Reshaping a nanobody against the Argonaute 8 PAZ domain

Let us begin with the surface to be covered. On the PAZ domain of Argonaute 8 from Arabidopsis thaliana, strands, loops and helices met to form a mixed patch of aromatic, polar and charged side chains. Its partner was a nanobody of 124 residues. All the structures and binding effects that follow were predicted by computer, and none was measured in an experiment.

The target sequence: PVVDFLIANQGVNDPFSINWKKAKNTLKNLRVKVLPSNQEYKITGLSGLHCKDQTFTWKKRNQNREFEEVEITVSDYFTRIREIELRYSGGLPCINVGKPNRPTYFPIELCELVS

The starting nanobody: QVQLQESGGGLVQAGGSLRLSCTTSGFTDSFYESSWFRQAPGEEREFVGAIDDIYEGTDYADSVKGRFTISRDNAKNTFYLQMNSLKTEDTAVYYCAKINLDSSIRSPKPPYYWGQGTQVTVSS

Modelled complex:
């Protein structure tokens, strides 16, 4: 898991002690496998807010088969829509694997470094 | 030029299973939704299910929920429809489709890229 790597790399004891400015530089351009799909992505950055506060625009299909835009937090999307339990990522930054002008965020606990 | 090609259709008895594949090429690095539709003779094309290429969220028609599963393999540029507990009502031509989510945000009915279709026939 990415958090275990950062803890070891920075010599800290828990994820809430991680220096995220340094972590962003350490993680940039590394590759991750995102659970449960195991798809691989390149890390481009971190979200500016924690997953419980970081929003994105979800393109939801409505009952008329049309797309509408819904604002939702990363944490709420994964726990409520995807029904995936998050144990600690809500209080941590999200991993960005998208472009600067169109970020794609994943909770850090769903990300595993590819090595 | 974008292409989608279905495979894996055929004849199966009720209660059986089939897995359809959709192999794609020519798509850009944009974000897409990958989906399956079906059409029985004399009927309109019906949504079966979709997977969001960005966040991997899925959506299924009520008639197939719990029986059908969509998955994808980006390394092979392929996505799948696993159909279990098939019923005679599932008999149709099945189409795979993709839609570009990046370029279609302001259109309520953005254009789909369609495959050619594969026949699934479920006998009793």
């Amino acid at each position: 898991p990415v958090v275990d790597f950062l803890i070891a790399n920075q010599g800290v004891n828990d994820p809430f002690s991680i220096n995220w400015k340094k972590a962003k530089n350490t993680l940039k351009n590394l590759r991750v496998k995102v659970l449960p799909s195991n798809q691989e992505y390149k890390i481009t950055g971190l979200s500016g807010l924690h997953c419980k506060d970081q929003t994105f625009t979800w393109k939801k299909r409505n009952q008329n088969r049309e797309f509408e835009e819904v604002e939702i937090t990363v944490s709420d999307y994964f726990t409520r829509i995807r029904e995936i339990e998050l144990r600690y990522s809500g209080g941590l930054p999200c991993i960005n694997v998208g472009k600067p002008n169109r970020p794609t965020y994943f909770p850090i606990e769903l990300c595993e470094l590819v090595s | 030029q974008v292409q989608l090609q279905e495979s894996g259709g055929g004849l199966v008895q009720a209660g059986g299973s089939l897995r359809l594949s959709c192999t794609t090429s020519g798509f850009t690095d944009s974000f897409y939704e990958s989906s399956w539709f079906r059409q029985a003779p004399g009927e309109e094309r019906e949504f079966v299910g979709a997977i969001d290429d960005i966040y991997e969220g899925t959506d299924y028609a009520d008639s197939v929920k719990g029986r059908f599963t969509i998955s994808r393999d980006n390394a092979k540029n392929t996505f799948y429809l696993q159909m279990n507990s098939l019923k005679t009502e599932d008999t149709a031509v099945y189409y795979c489709a993709k839609i570009n989510l990046d370029s279609s945000i302001r259109s309520p009915k953005p254009p789909y890229y369609w495959g050619q279709g594969t026949q699934v026939t479920v006998s009793s």

Numbering ran sequentially along each chain, with no antibody scheme. Mutations were always in the binder, and I will flag target residues as we go.

We started with E56G in CDR2, plus I99V and P108G in CDR3. The starting nanobody could not be placed reliably on the target, so the old residues had no contacts to report. For this mutant, predicted affinity improved, and it became the running best. V99 lay against target F67, G108 made a backbone-to-backbone hydrogen bond with that same residue, and G56 grazed target R82. Removing a proline frees a backbone amide, which may have helped, but the three mutations were never separated.

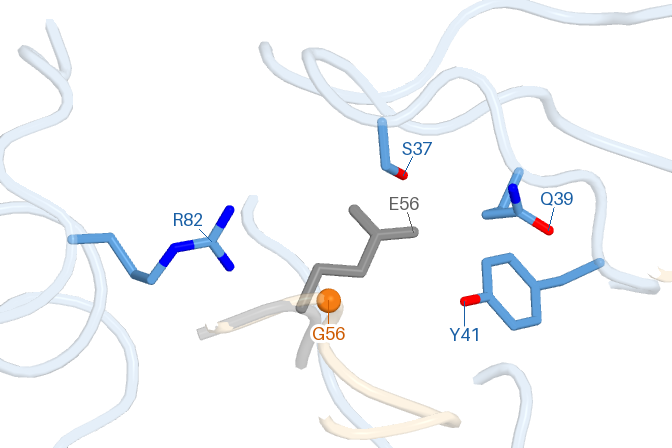
E56G is shown near target S37, Q39, Y41 and R82, with the old side chain in gray, the new in orange and the target residues in blue. These views use one predicted model apiece and draw its polar contacts as dashes; a bond that most other predictions lack is treated as absent in the text.

Next came F31H in CDR1 and D102S in CDR3. Both old residues had rested on R102 in a target loop, the aspartate forming a salt bridge. With the pair in place, the binder was predicted to outperform the running best, and both were kept. H31 made no lasting contact, while S102 held target R102 through a backbone hydrogen bond. Elsewhere, binder I54 left target Y41 and T104 for target F106, Y55 met target F78, and R72 bonded to target Q39. The gain may have come from this wider resettling.

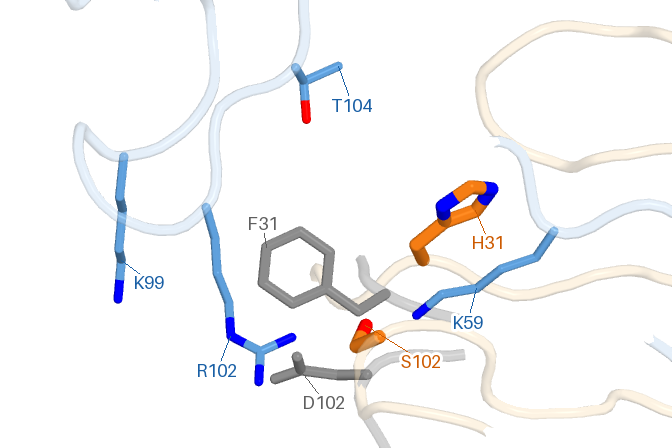
D102S and F31H are shown with target K59, K99, R102 and T104.

S102R and R106F replaced that serine and a CDR3 arginine that had brushed target E69. Built from the running best, this mutant was modelled as the weaker binder. The new phenylalanine lay on target K59 and F67. The new arginine kept the backbone bond and added a hydrogen bond to target T104, but put its charge beside target R102. Repulsion was a plausible cost, as was the loss of binder D59's salt bridge to target R65.

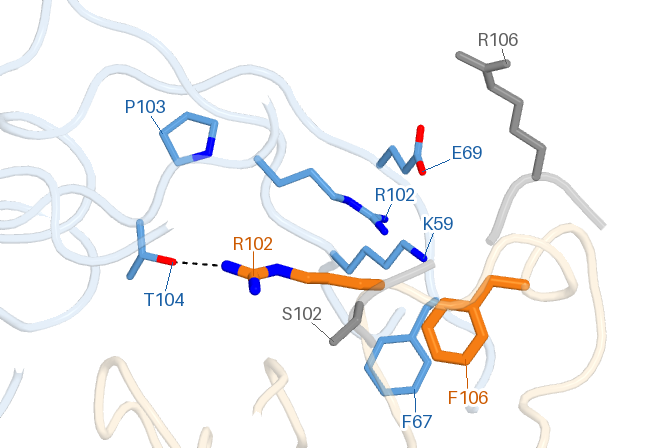
S102R and R106F are shown with target K59, F67, E69, R102, P103 and T104.

Now consider three serines in a row: S102D, S103G and S104P. The first two had made backbone hydrogen bonds to target R102 and K59 respectively, and the third had skimmed target K59 and E69. Incorporating them left computed affinity about the same, and they were not kept. D102 formed a salt bridge with target R102 and G103 retained the backbone bond. However, binder I54 and Y55 came off target F106 and F78, perhaps cancelling any benefit.

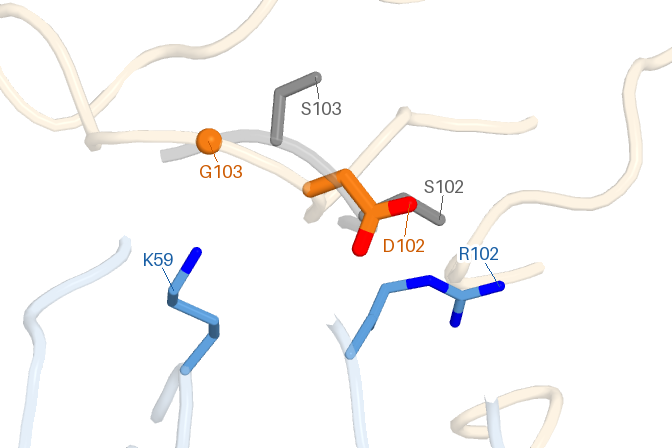
S102D and S103G are shown with target K59 and R102.

S102D was then paired with S104K, again replacing the serine bonded to target R102 and the one near target K59 and E69. Following these mutations, predicted binding was slightly reduced. The salt bridge formed, but K104 found no steady partner, and backbone bonds from binder S103 and I105 to target K59 and E69 disappeared. A lysine so near target K59 may have unsettled the loop.

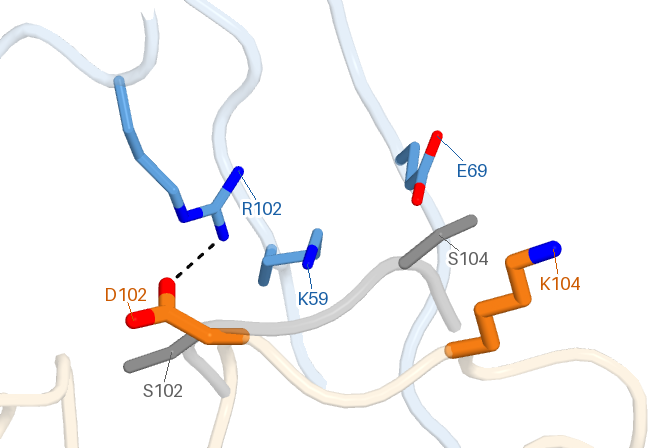
S102D and S104K are shown with target K59, E69 and R102.

Another mutant combined S102D and S103G with P110L. The serines had bonded to target R102 and K59, and the CDR3 proline had sat on target F67. Here predicted affinity improved, and all three entered the running best. D102 pressed against target R102 in a salt bridge, G103 kept its backbone bond, and L110 took over on target F67. The backbone bond from G108 to that target residue, which had lapsed, returned, while I105 lost its bond to target E69. Since the same two serine mutations had brought no gain alongside S104P, leucine was a likely contributor, though it was never tested alone.

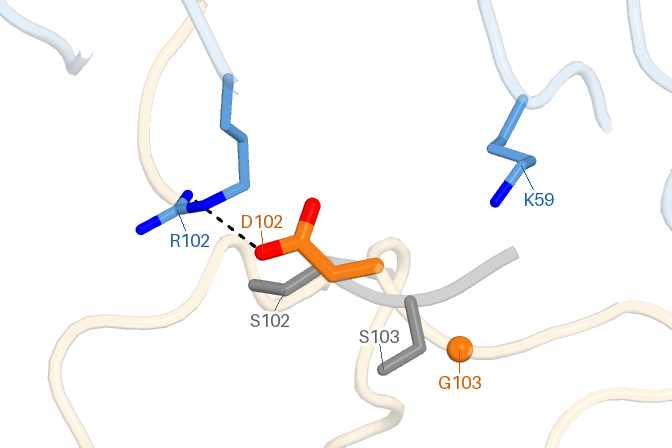
S102D and S103G are shown beside target K59 and R102.

D59R and G108M changed the CDR2 aspartate that paired with target R65 and the glycine bonded to target F67. With these in place, the binder was predicted to fall far short of the running best. No trustworthy pose emerged, so we can only infer the cause: an arginine facing another arginine, a side chain where the loop needed glycine, or both.

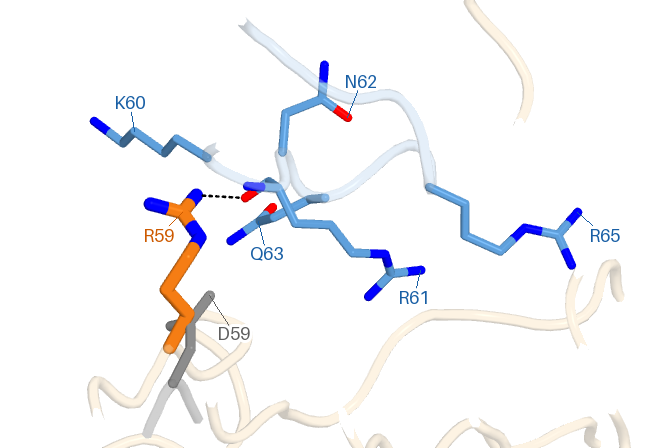
D59R is shown with target K60, R61, N62, Q63 and R65.

We turn to S30G, S104P and S107R. S30, in CDR1, had grazed target R102, S104 had no steady contact by this stage, and S107 had brushed target E66. The resulting mutant was modelled as neither clearly stronger nor weaker, and the running best stood. G30 had no stable partner, while P104 and R107 only skimmed target K59 and E66 respectively. These positions seemed to lie at a tolerant margin of the interface.

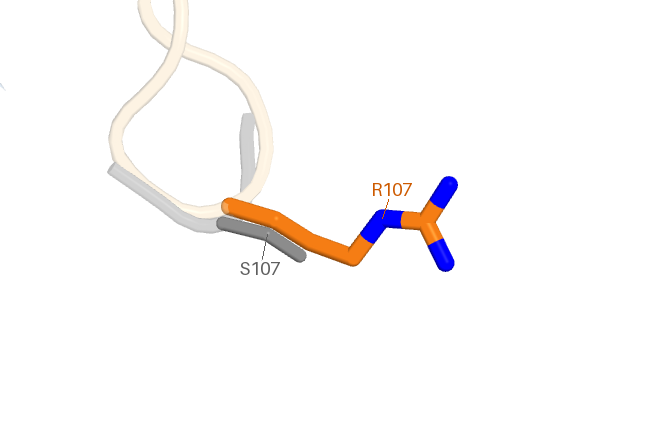
S107R is shown with no target residue close enough to be drawn.

S30G appeared again with N100D and D102S. Binder N100 had no steady contact, whereas S30 had brushed target R102 and D102 had formed the salt bridge with it. Incorporating the three reduced predicted affinity. Neither G30 nor D100 engaged the target, and S102 offered a hydrogen bond in place of the charge pair. That exchange may have mattered, but D102S had earlier been part of an improvement, so its context or the new charge at position 100 could also have been responsible.

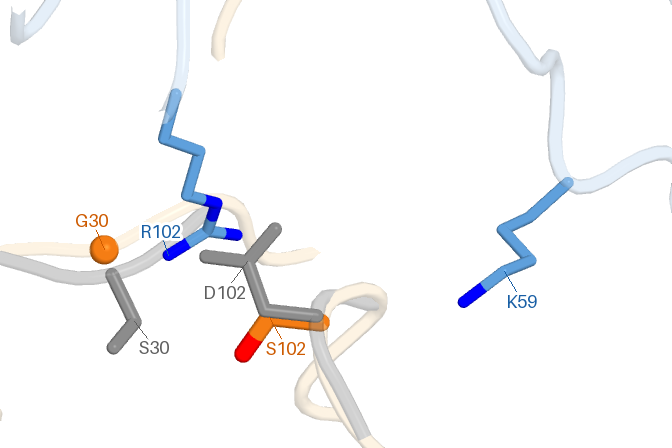
D102S and S30G are shown with target K59 and R102.

D102G and Y112D replaced the same aspartate and a CDR3 tyrosine that hydrogen-bonded to target R61. Following this pair, computed binding was reduced. G102 barely reached target K59 and R102, and D112 made no lasting contact. Binder L101 and I105 also lost some of their packing on the target's strands. A few new contacts elsewhere apparently did not make up for two missing polar links and a looser loop.

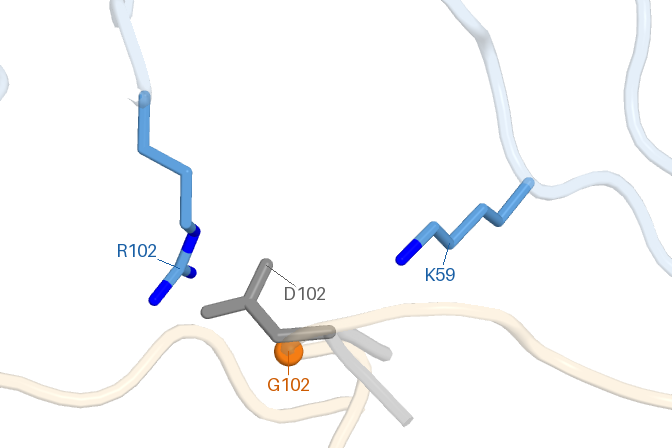
D102G is shown with target K59 and R102.

Over in CDR2, G57E and D59E altered a glycine lightly touching target Y77 and R82, and the aspartate paired with target R65. For this mutant, predicted affinity declined slightly. E57 hydrogen-bonded to target Y77 and lay against target R82, while E59 moved its salt bridge to target R61. Those contacts looked reasonable, but binder E33 and Y55 came away from target F67 and F56 respectively. The longer acids may have won their contacts at the expense of aromatic packing.

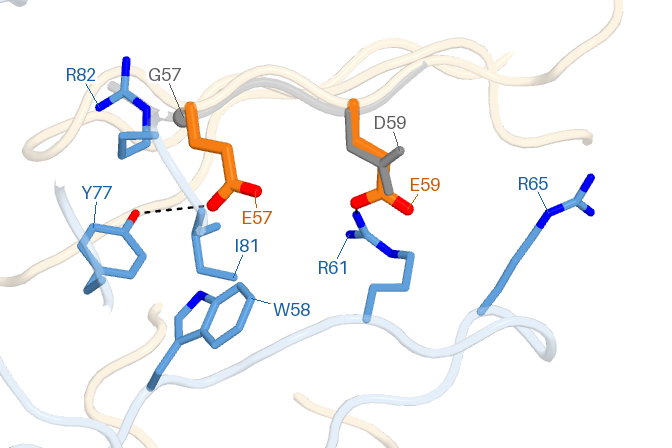
G57E and D59E are shown with target W58, R61, R65, Y77, I81 and R82.

Then came D29Q, V99Y and G108I. D29 had just reached target R102, while V99 and G108 had both held target F67. With these mutations in place, the binder underperformed the running best by a large predicted margin, and it could not be positioned with confidence. Tyrosine may have been too bulky for the valine's space, or branched isoleucine may have distorted the backbone at position 108.

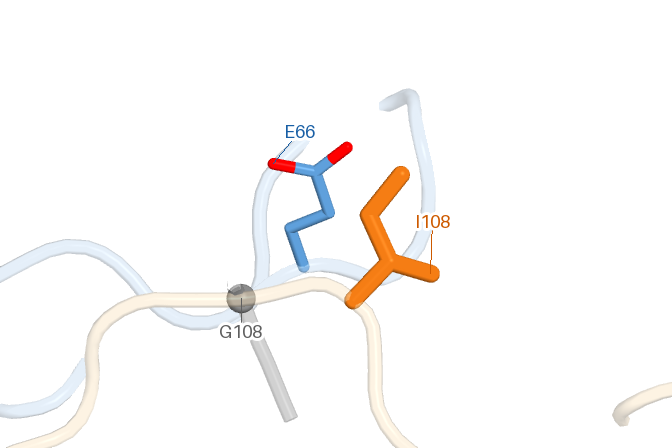
G108I is shown near target E66, with the old binder laid onto the new pose.

S30G, G57P and I105L involved light contacts with target R102, Y77 and R82, and a CDR3 isoleucine nestled among target K59, F67, E68 and E69. Built from the running best, this mutant was computed to be the weaker binder. L105 kept the same neighbours, P57 made a backbone bond to target R82, and G30 had no steady contact. Binder Y55 shifted away from target F56 and T104 toward target R82 and Y105, and L101 lost its packing on target K59. Proline may have reshaped CDR2, though a poorer fit of leucine was also possible.

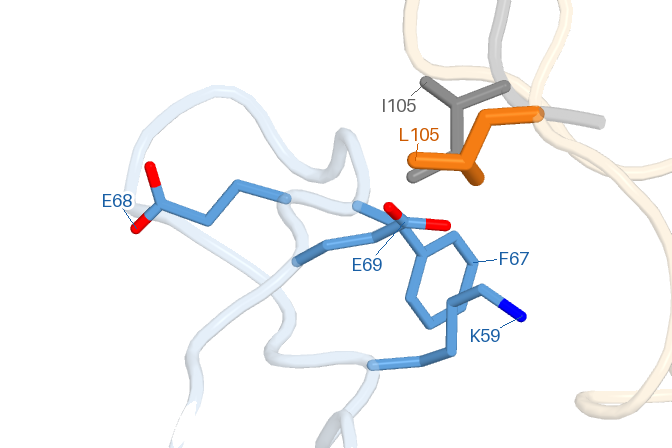
I105L is shown with target K59, F67, E68 and E69.

S30G, D102R and R106Y changed two neighbours of target R102, along with an arginine that by now had no steady contact. Incorporating them lowered expected affinity. G30 and Y106 found no stable partners, and the new arginine lay against target R102, turning a salt bridge into a meeting of like charges. Both mutants with arginine at this position thus fared worse, which was consistent with repulsion, although neither isolated it.

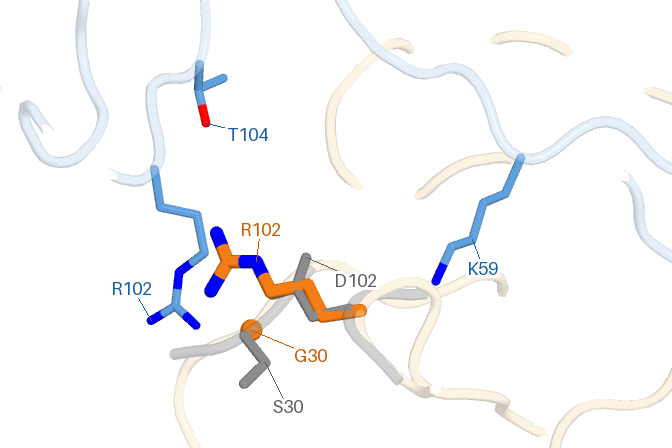
D102R and S30G are shown with target K59, R102 and T104.

A50Q, D53I and L101Y spanned CDR2 and CDR3. A50 had brushed target R61, D53 had made a backbone bond to target Q39, and L101 had lain on target K59 and F67, with a backbone bond to the lysine. Following these mutations, predicted binding was greatly reduced. Without a reliable pose there were no contacts to explain the drop, though crowding by three bulkier side chains was a reasonable guess.

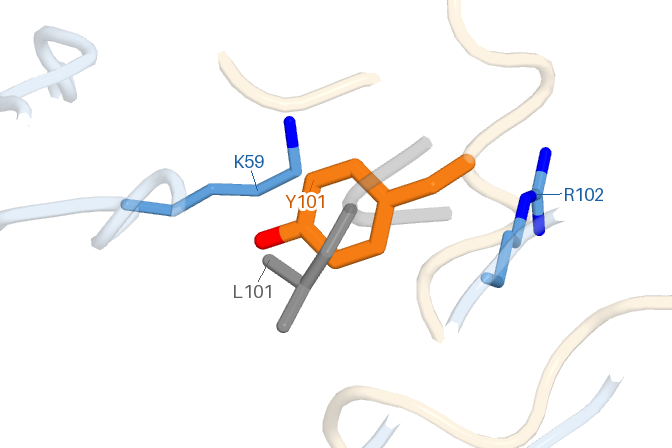
L101Y is shown near target K59 and R102, with the old binder laid onto the new pose.

The overall best was therefore the mutant that introduced P110L. It carried F31H, E56G, I99V, S103G, P108G and P110L, with position 102 back at its original aspartate. It was predicted to bind far better than the start, with moderate confidence in the modelled interface.

Its sequence: QVQLQESGGGLVQAGGSLRLSCTTSGFTDSHYESSWFRQAPGEEREFVGAIDDIYGGTDYADSVKGRFTISRDNAKNTFYLQMNSLKTEDTAVYYCAKVNLDGSIRSGKLPYYWGQGTQVTVSS

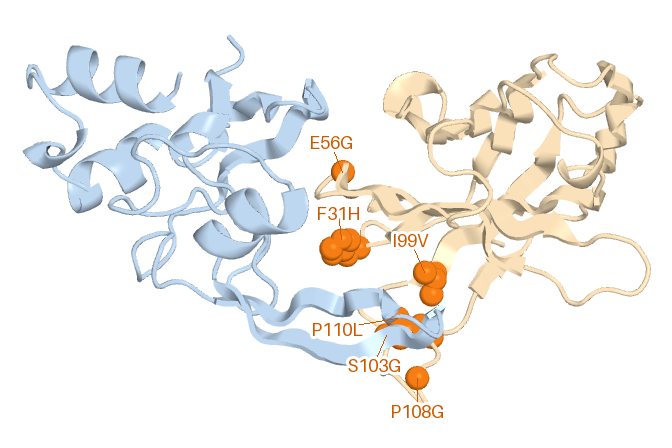
The whole final complex is shown with the target in pale blue, the binder in pale orange and the side chains that differ from the start as orange spheres.

So what did this target want? The predictions favored aliphatic side chains around target F67, supplied by binder V99, L101, I105 and L110, with glycines at 103 and 108 making backbone bonds to target K59 and F67. In CDR2, they favored hydrophobic I54 on target F106 and aromatic Y55 among target F56, Y77, F78 and F106, next to the backbone bond from D53 to target Q39. Around this core, binder acids E33, D59 and D102 met target R61, R65 and R102 respectively, and Y112 added a hydrogen bond to target R61.

The predictions went against mutants with positive charge at binder positions 59 or 102, a bulky residue at 108, or larger side chains at 50, 53, 99 and 101. Because those mutations always came in groups, each warning remained an inference. On balance, the models favored a snug aliphatic fit on the target's exposed rings, with acids facing its arginines.